The target is a DUF4376 domain-containing protein from Rhizobiaceae, and the binder is an antibody Fv made of a heavy and a light variable domain.

Target sequence: MWTVDAAKMITAEQKADAARQTLCDAINAERTRRIVAGRVIDGIRVTGRDEDARNLTNLALAAQLRLAAQDTETLTTFRDGDNVDHELTPPQIMSLWQQSSEYVSALYAASWALKALDPIPADFADNSYWPE

Starting design, heavy then light: VH: DVQLQESGPGLVKPSQSLSLTCTVTGYSSSKIYFWNWIRQFPGNELEWMGYIIYRGYKLYNPSLKSRISITRDTSKNQFFLQLNPVTTEDTATYYCARIDRSNYGLDYWGQGTLVTVSA VL: DIKMTQSPSLMSASPGEKVTMTCSASSSVLFVYWYQQKPRSSPKPWIYLFGNLASGVPARFSGSGSGTSYSLTISSMEAEDAATYYCQQNYSARATFGAGTKLEIK

The predicted pose of the binder on its target:
Amino acid sequence: MWTVDAAKMITAEQKADAARQTLCDAINAERTRRIVAGRVIDGIRVTGRDEDARNLTNLALAAQLRLAAQDTETLTTFRDGDNVDHELTPPQIMSLWQQSSEYVSALYAASWALKALDPIPADFADNSYWPE
Amino acid sequence: DVQLQESGPGLVKPSQSLSLTCTVTGYSSSKIYFWNWIRQFPGNELEWMGYIIYRGYKLYNPSLKSRISITRDTSKNQFFLQLNPVTTEDTATYYCARIDRSNYGLDYWGQGTLVTVSA
Amino acid sequence: DIKMTQSPSLMSASPGEKVTMTCSASSSVLFVYWYQQKPRSSPKPWIYLFGNLASGVPARFSGSGSGTSYSLTISSMEAEDAATYYCQQNYSARATFGAGTKLEIK
């Protein structure tokens, strides 16, 4: 004899909502993957792990102080995501920080646009949706 | 360079359908862009109406949901607006515009086409 | 919907004056976009994301803000800056624009 627990029956609407939430979570994960991987800016691979972001922000703060003191020349060593060292001036550090911040913001905007679609594209991870 | 141009009738009677075409030139279909319709009322207020991507996925402004349809023809690099039925409150300048993939701003706008809805 | 409120609706400035206009969002957004529109022309991208100037925008323009409060500043007004400026958010699914600030030259 078969018994069916009514609490296990899920409406079509509830199933559609759960599927959409799963896709939204996957889009968020894809955004995070792209943030962590980062991008190449002026030949420098800038990665976006929390540690990397803190390091670059600290260097930008120091560069900002140097710029306020009219020092545009003192070099700071920045090790990129490929373990390559770069000698950067205060303006170059500020540019690197600004462009990295812009990229992250654009990744968020992309994720919002994708999550807004109905239905959400199954191929949301295709590079053609995301900032390069 | 990418160019967008709106075309369609400039005068439409109330209760009829408004149909506009946006023709895109200088664009490669190998990339995903969001193609928008935006209108500007006589008092200069801007209203985003909806967008479509090349695979046909779309989003409409909820205030227009029962009346709006956005479609595309990738073979002719065109996308279309249909608003049905219209009233005199739909009198506006209609723009098509592209969302730029790199920063998600509206980087290219058409010249706009004035549509007057009157009897 | 996130309502964008621009202030003032109309302002005038003399050449060389510093100009600041504001854009308030009814709930927090991460950033806003700004567009410039001149009469009989379509809007043009002006400032995007965290105050980044669009191509061809003079360096005298800047954008700033966070959360619900954003501003566009012109460090020294020029006659060609007379236009209407719109802010826009796309944080929510329904993108919305402010009503615009019309800037006139004295």
């Amino acid at each position: 004899m078969w018994t069916v627990d009514a609490a296990k029956m899920i409406t079509a609407e509830q199933k559609a909502d759960a599927a959409r939430q799963t896709l939204c979570d996957a889009i968020n994960a894809e955004r995070t993957r792209r943030i962590v991987a980062g991008r190449v800016i002026d030949g420098i691979r800038v990665t976006g792990r929390d540690e990397d972001a803190r390091n670059l922000t600290n260097l930008a703060l120091a560069a900002q102080l140097r710029l306020a003191a009219q020092d545009t020349e003192t070099l700071t060593t920045f090790r990129d995501g490929d373990n390559v060292d770069h000698e950067l001036t205060p303006p170059q550090i500020m540019s690197l920080w600004q462009q990295s911040s812009e990229y992250v913001s654009a990744l968020y905007a992309a994720s919002w646009a994708l999550k807004a679609l109905d239905p959400i594209p199954a191929d949301f991870a295709d590079n053609s949706y995301w900032p390069e | 360079d990418v160019q967008l141009q709106e075309s369609g009738p400039g005068l439409v009677k109330p209760s009829q359908s408004l149909s506009l075409t946006c023709t895109v030139t200088g664009y490669s279909s190998s990339k995903i862009y969001f193609w928008n319709w935006i209108r500007q009322f006589p008092g200069n207020e801007l209203e985003w109406m909806g967008y479509i991507i090349y695979r046909g996925y779309k989003l409409y402004n909820p205030s227009l949901k029962s009346r709006i349809s956005i479609t595309r023809d990738t073979s002719k690099n065109q996308f279309f607006l249909q608003l049905n039925p219209v009233t005199t409150e739909d009198t506006a300048t209609y723009y098509c515009a592209r969302i730029d993939r790199s920063n998600y701003g509206l980087d290219y706008w058409g010249q706009g086409t004035l549509v007057t809805v009157s009897a | 919907d996130i309502k964008m409120t621009q202030s003032p609706s109309l302002m005038s400035a003399s050449p060389g004056e510093k100009v600041t206009m504001t854009c308030s969002a009814s709930s927090s957004v991460l950033f806003v976009y700004w567009y410039q529109q001149k009469p009989r022309s379509s809007p043009k991208p002006w400032i995007y994301l965290f105050g980044n100037l669009a191509s061809g925008v003079p360096a005298r323009f800047s954008g700033s803000g966070s959360g619900t409060s954003y501003s566009l500043t012109i460090s020294s007004m020029e006659a060609e800056d007379a236009a209407t400026y719109y802010c826009q958010q796309n944080y929510s699914a329904r993108a919305t624009f402010g009503a615009g600030t019309k800037l006139e030259i004295k």

Every structure and every outcome described here was computed, not measured in a laboratory.

The first design carried a single mutation, R to K at position 101 of the heavy chain (residues are numbered sequentially along each chain). Computed binding went up, and this design became the incumbent. Position 101 sits in CDR-H3, facing the end of a target helix and the loop that follows it. The original arginine lay against the target's S128, Y129, W130 and E132, hydrogen-bonded to the backbone of W130 and formed a salt bridge with E132. Lysine touched less of that surface, but it kept the salt bridge and hydrogen-bonded to the backbone of both N127 and W130. One possible reason for the gain is that lysine brings the same positive charge to E132 on a slimmer side chain, with less bulk to fit in.

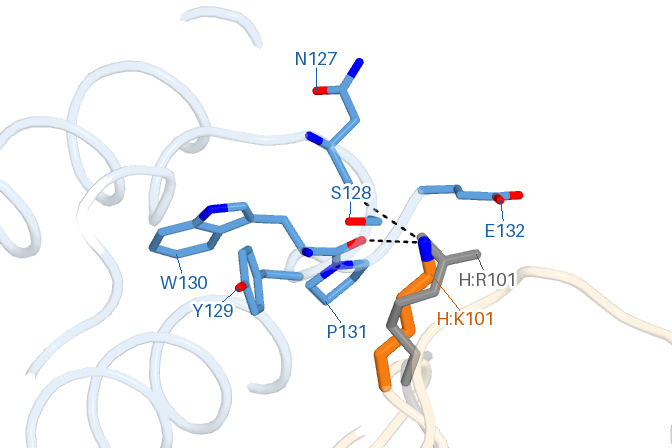
Heavy-chain R101K, with the old side chain in gray, the new one in orange and target residues N127 to E132 in blue. Only one of the repeated predictions is pictured each time, with dashes for its possible hydrogen bonds; the text follows the consensus of the predictions, so the two can differ.

Next came L to F at position 30 of the light chain, in CDR-L1. By the model, this design was more likely to bind than the incumbent, and it took over that role. The leucine had rested against two aromatic target residues, Y108 and W112. The phenylalanine kept only W112, and elsewhere light-chain A93 lost its contact with the target's A116. The count of neighbors therefore does not account for the improvement. The kind of neighbor might: an aromatic ring is a natural partner for tryptophan, and that may be worth more than the contacts given up.

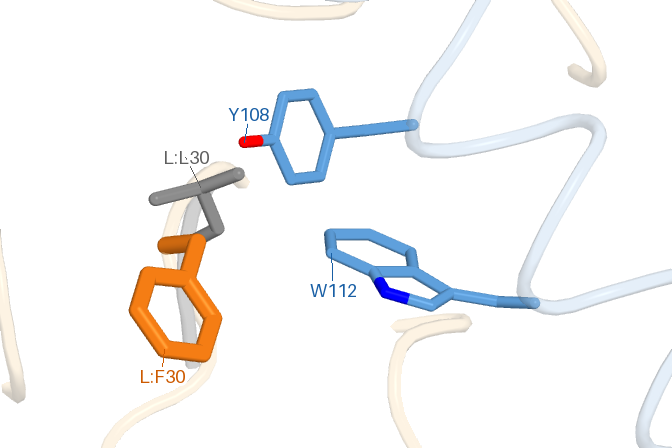
Light-chain L30F beside target residues Y108 and W112.

The following design combined two heavy-chain mutations, Y to W at position 51 in CDR-H2 and K to Y at position 101 in CDR-H3. It was far inferior by the score, so the incumbent stayed. In the incumbent, Y51 lay against the target's L117, while K101 hydrogen-bonded to the backbone of N127 and paired with E132. With both changes in place, the model could not settle on a reliable arrangement of the two proteins, so there are no new contacts to read. Tyrosine has no positive charge to offer E132, which may be part of the problem, but the larger tryptophan changed at the same time and the two effects cannot be separated.

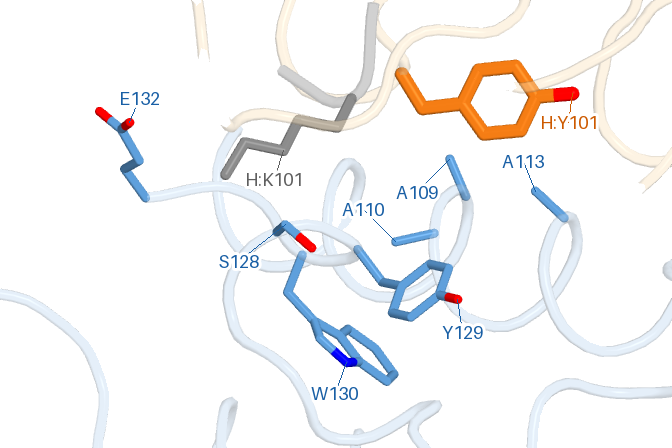
Heavy-chain K101Y, with target residues A109, A110, A113, S128, Y129, W130 and E132.

Another pair followed: Y to D at heavy position 51 and L to N at light position 49, in CDR-L2. Computed binding went down, and the incumbent was kept. Before the change, Y51 touched the target's L117, and L49 sat against S105 and A106. Afterwards the antibody was modelled in a different pose, with D51 forming a salt bridge to the target's R20 and N49 a hydrogen bond to S105. Both mutations replaced a largely nonpolar contact with a polar one, which probably suits this part of the helix poorly. Which of the two did more harm remains unknown.

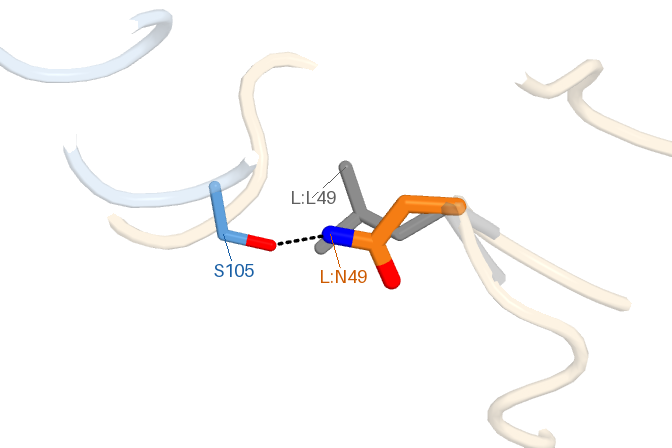
Light-chain L49N near target residue S105, with the old binder laid onto the new pose.

A single light-chain mutation was tried next, F to M at position 31 in CDR-L1. This design was inferior by the score and was not carried forward. F31 had reached three target residues on one helix: S105, A109 and W112. Methionine held on to S105 alone. Nearby, light-chain Y48 lost its contacts with the target's E102, including a hydrogen bond, and L49 lost A106. Methionine is nonpolar too, so greasiness alone does not seem to be enough here; the aromatic ring against W112 is the likelier loss.

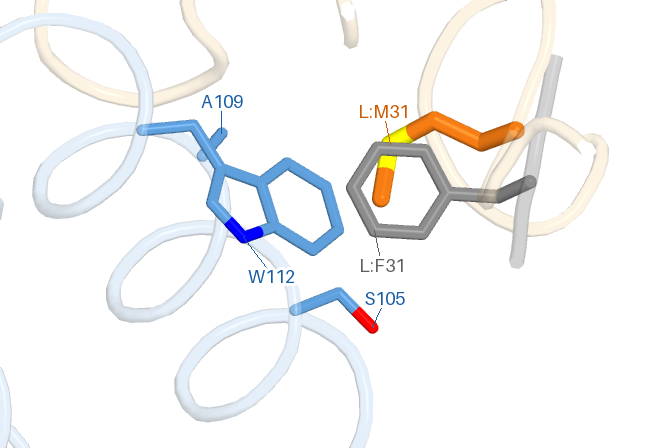
Light-chain F31M with target residues S105, A109 and W112.

Then came L to Y at position 59 of the heavy chain, in CDR-H2. By the model this design was more likely to bind, and it became the new incumbent. The residue itself hardly changed its role, since leucine and tyrosine both rested on the target's A116. The differences appeared around it: heavy I53 now touched L117, the backbone of heavy K58 hydrogen-bonded to the backbone of D118, and light L49 reached E102. The larger tyrosine may help hold this stretch of the heavy chain against the target, though the contacts at position 59 do not show that directly.

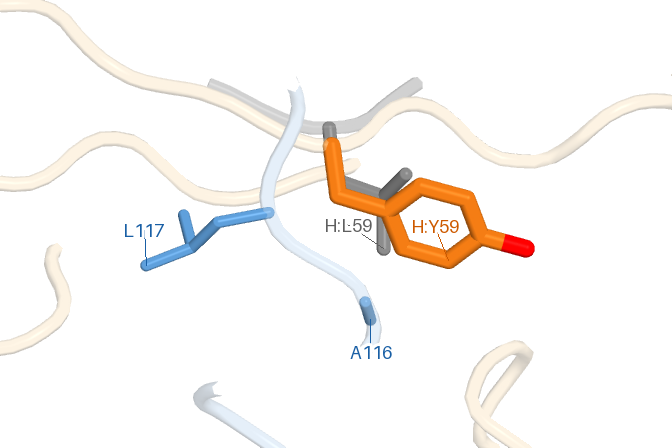
Heavy-chain L59Y with target residues A116 and L117.

At light position 91, in CDR-L3, the next mutation was Y to F. The score barely moved, and the incumbent kept its place. Tyrosine and phenylalanine both lay against the target's W112, and the mutation removes only a hydroxyl group that made no hydrogen bond to the target in the model. Light Y48 lost its contacts with E102 once more, this time with no visible cost.

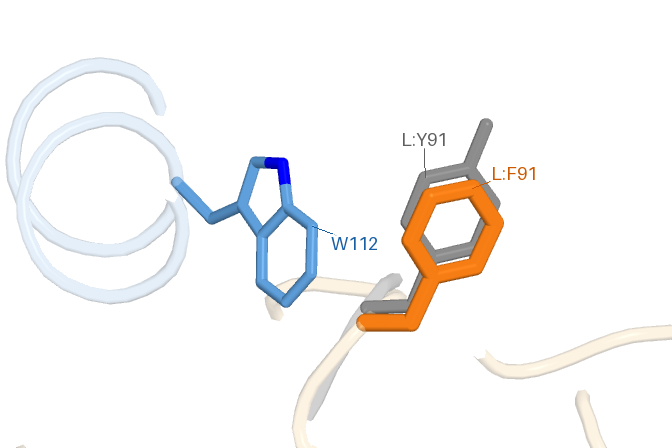
Light-chain Y91F beside target residue W112.

The reverse kind of swap was made at position 34 of the heavy chain, in CDR-H1: F to Y, which adds a hydroxyl. Computed binding dropped sharply, and the mutation was not kept. The side chain's own contacts, with the target's A113 and L117, were the same before and after. Light Y48 lost E102, but the previous design had lost that too and was unharmed; light F31 also lost A109. The listed contacts do not explain so large a fall. A plausible reading is that a polar hydroxyl is costly among these nonpolar neighbors.

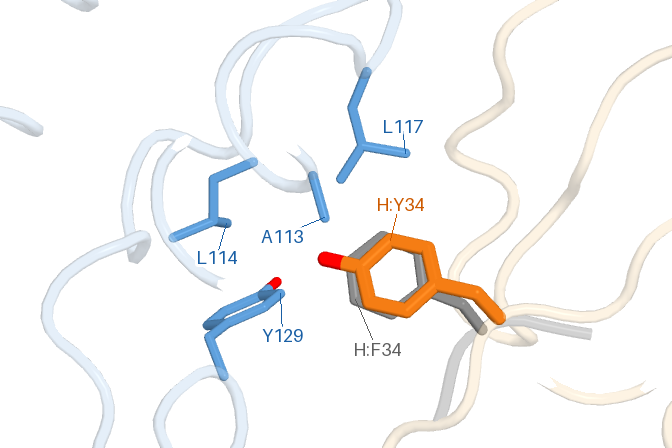
Heavy-chain F34Y with target residues A113, L114, L117 and Y129.

Heavy position 101 was changed next, from K to M. This design was far less likely to bind, by the model, and the incumbent remained. In the incumbent's latest pose, K101 made only slight contact with the target, at S128 and P131, whereas methionine lay firmly against Y129 and W130. More contact thus came with a much poorer prediction. Methionine is uncharged, and the likely loss is the positive charge near E132, even though no salt bridge was modelled in that particular pose. Heavy I53 also gave up L117, and light F31 gave up A109.

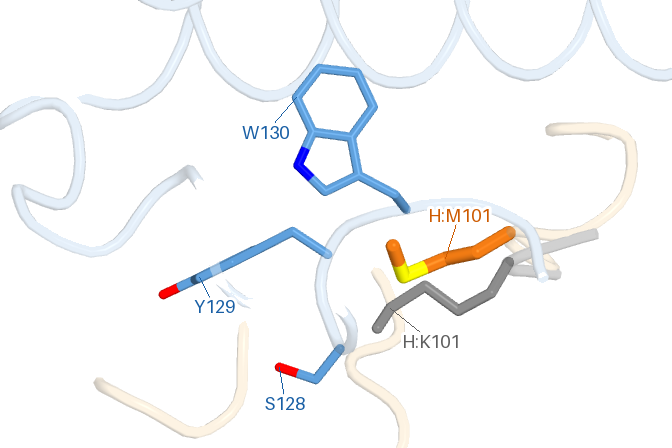
Heavy-chain K101M with target residues S128, Y129 and W130.

Light position 91 was then changed from Y to S, a far smaller side chain. The result was level with the incumbent, which stayed in place. Serine still touched the target's W112. Since phenylalanine had also matched tyrosine here, neither the hydroxyl nor the ring of Y91 seems to matter much to the prediction.

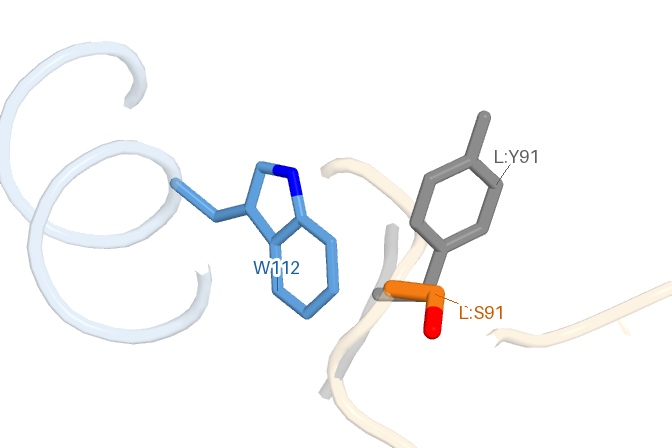
Light-chain Y91S beside target residue W112.

The next design put K back to R at heavy position 101, now alongside F30 in the light chain and Y59 in the heavy chain. It was inferior by the score, and lysine was retained. On paper the arginine looked excellent: hydrogen bonds to the backbone of N127 and S128, a salt bridge with E132, and contact with S128, Y129, W130 and E132. The contacts do not explain the drop, but it agrees with the first comparison at this position. Arginine keeps the charge, so its extra bulk may be what counts against it.

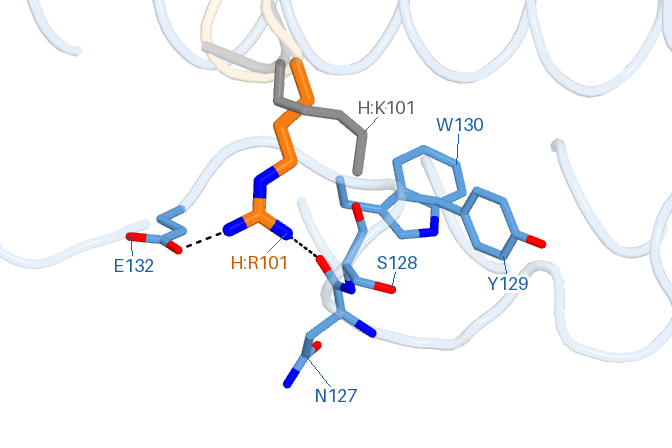
Heavy-chain K101R with target residues N127, S128, Y129, W130 and E132.

Two light-chain mutations in CDR-L3 came together next: Y to N at position 91 and A to W at position 93. Computed binding fell a long way, and neither was carried forward. In the incumbent, Y91 touched the target's W112 and the small A93 rested on A116. The model found no dependable pose for the double mutant. Tryptophan is much larger than alanine and may not fit in so close to the helix, but asparagine was never tested alone, so the blame cannot be assigned.

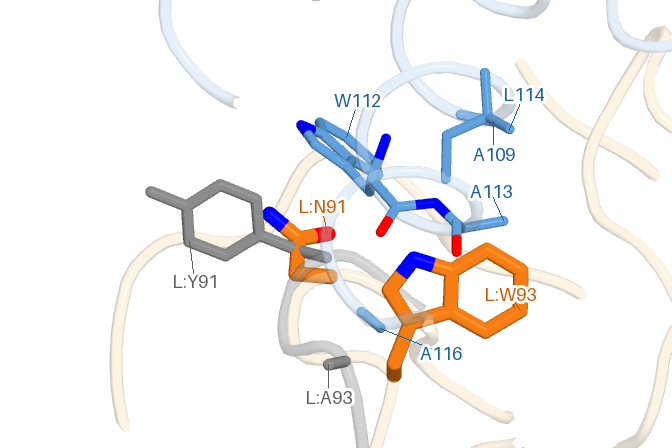
Light-chain Y91N and A93W, laid onto the earlier design's pose, with target residues A109, W112, A113, L114 and A116.

At heavy position 55, in CDR-H2, the mutation was R to Y. The design was far inferior by the score, and the incumbent stood. R55 had formed a salt bridge with D123, in a loop of the target. Tyrosine cannot replace that charge, and the model no longer gave a confident pose. Losing the pairing of opposite charges is the simplest explanation.

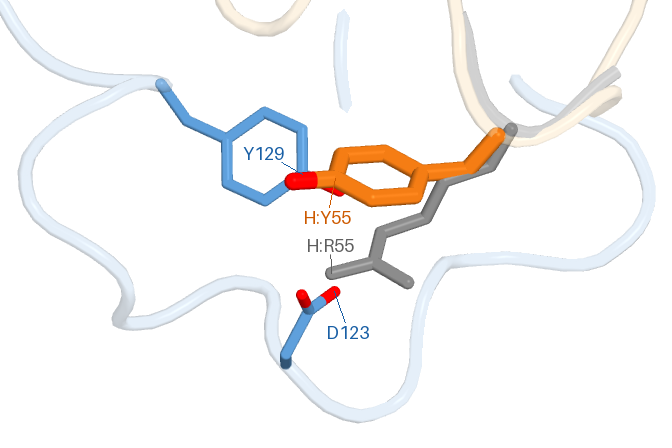
Heavy-chain R55Y, laid onto the earlier design's pose, with target residues D123 and Y129.

Two neighboring light-chain mutations in CDR-L2 were made together: F to R at position 50 and G to S at position 51. This design was superior by the score and replaced the incumbent. F50 had rested on the target's S105, while G51 had no steady contact. In the new model R50 hydrogen-bonded to S101, and S51 to both Q98 and E102. The backbone of light N52 also hydrogen-bonded to E102, heavy K101 lay against S128, and light A93 touched W112, while Y48 lost E102. This stretch of the helix is polar, so polar side chains probably suit it better than phenylalanine and glycine did. The two changes were not tested apart.

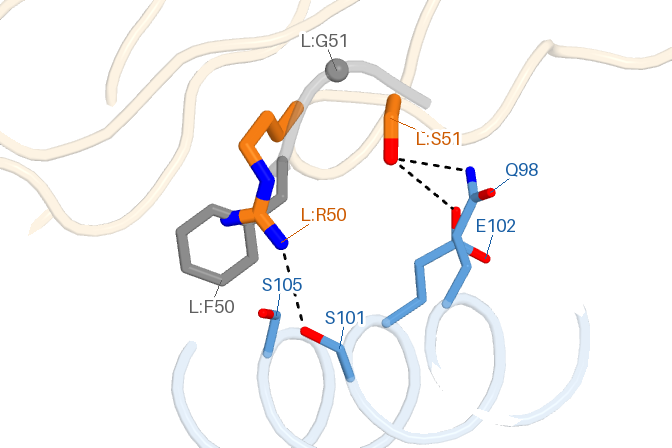
Light-chain F50R and G51S with target residues Q98, S101, E102 and S105.

The last incumbent is the overall best, predicted to bind far better than the starting design. It carries K101 and Y59 in the heavy chain and F30, R50 and S51 in the light chain.

Final design, heavy then light: VH: DVQLQESGPGLVKPSQSLSLTCTVTGYSSSKIYFWNWIRQFPGNELEWMGYIIYRGYKYYNPSLKSRISITRDTSKNQFFLQLNPVTTEDTATYYCARIDKSNYGLDYWGQGTLVTVSA VL: DIKMTQSPSLMSASPGEKVTMTCSASSSVFFVYWYQQKPRSSPKPWIYLRSNLASGVPARFSGSGSGTSYSLTISSMEAEDAATYYCQQNYSARATFGAGTKLEIK

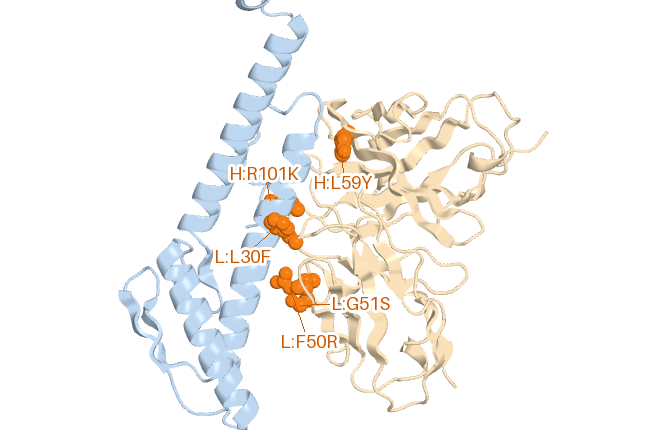
The whole final complex, with the target in pale blue, the binder in pale orange and the changed side chains as orange spheres.

For this target, the predictions favor a binder that matches three kinds of surface. The first is acidic: a positive charge at heavy 55 for D123, and a lysine at heavy 101 near E132. At 101, arginine scored lower in both comparisons and uncharged methionine much lower, despite its good contacts. The second is the nonpolar and aromatic middle of the helix, around A109, W112, A113 and L117. It favors phenylalanine at light 30 and 31 and at heavy 34, where even an added hydroxyl was costly. Tyrosine is favored over leucine at heavy 59, against A116. The third is the polar stretch from Q98 to E102, where arginine and serine at light 50 and 51 did well as a pair.

Light 91 appears forgiving, since tyrosine, phenylalanine and serine scored alike. Heavy 51 and light 49 and 93 are best left as tyrosine, leucine and alanine for now, although their replacements were tried only in combination. The main things to avoid are losing positive charge opposite the acidic residues, placing polar groups against the nonpolar part of the helix, and judging a mutation by how many contacts it adds.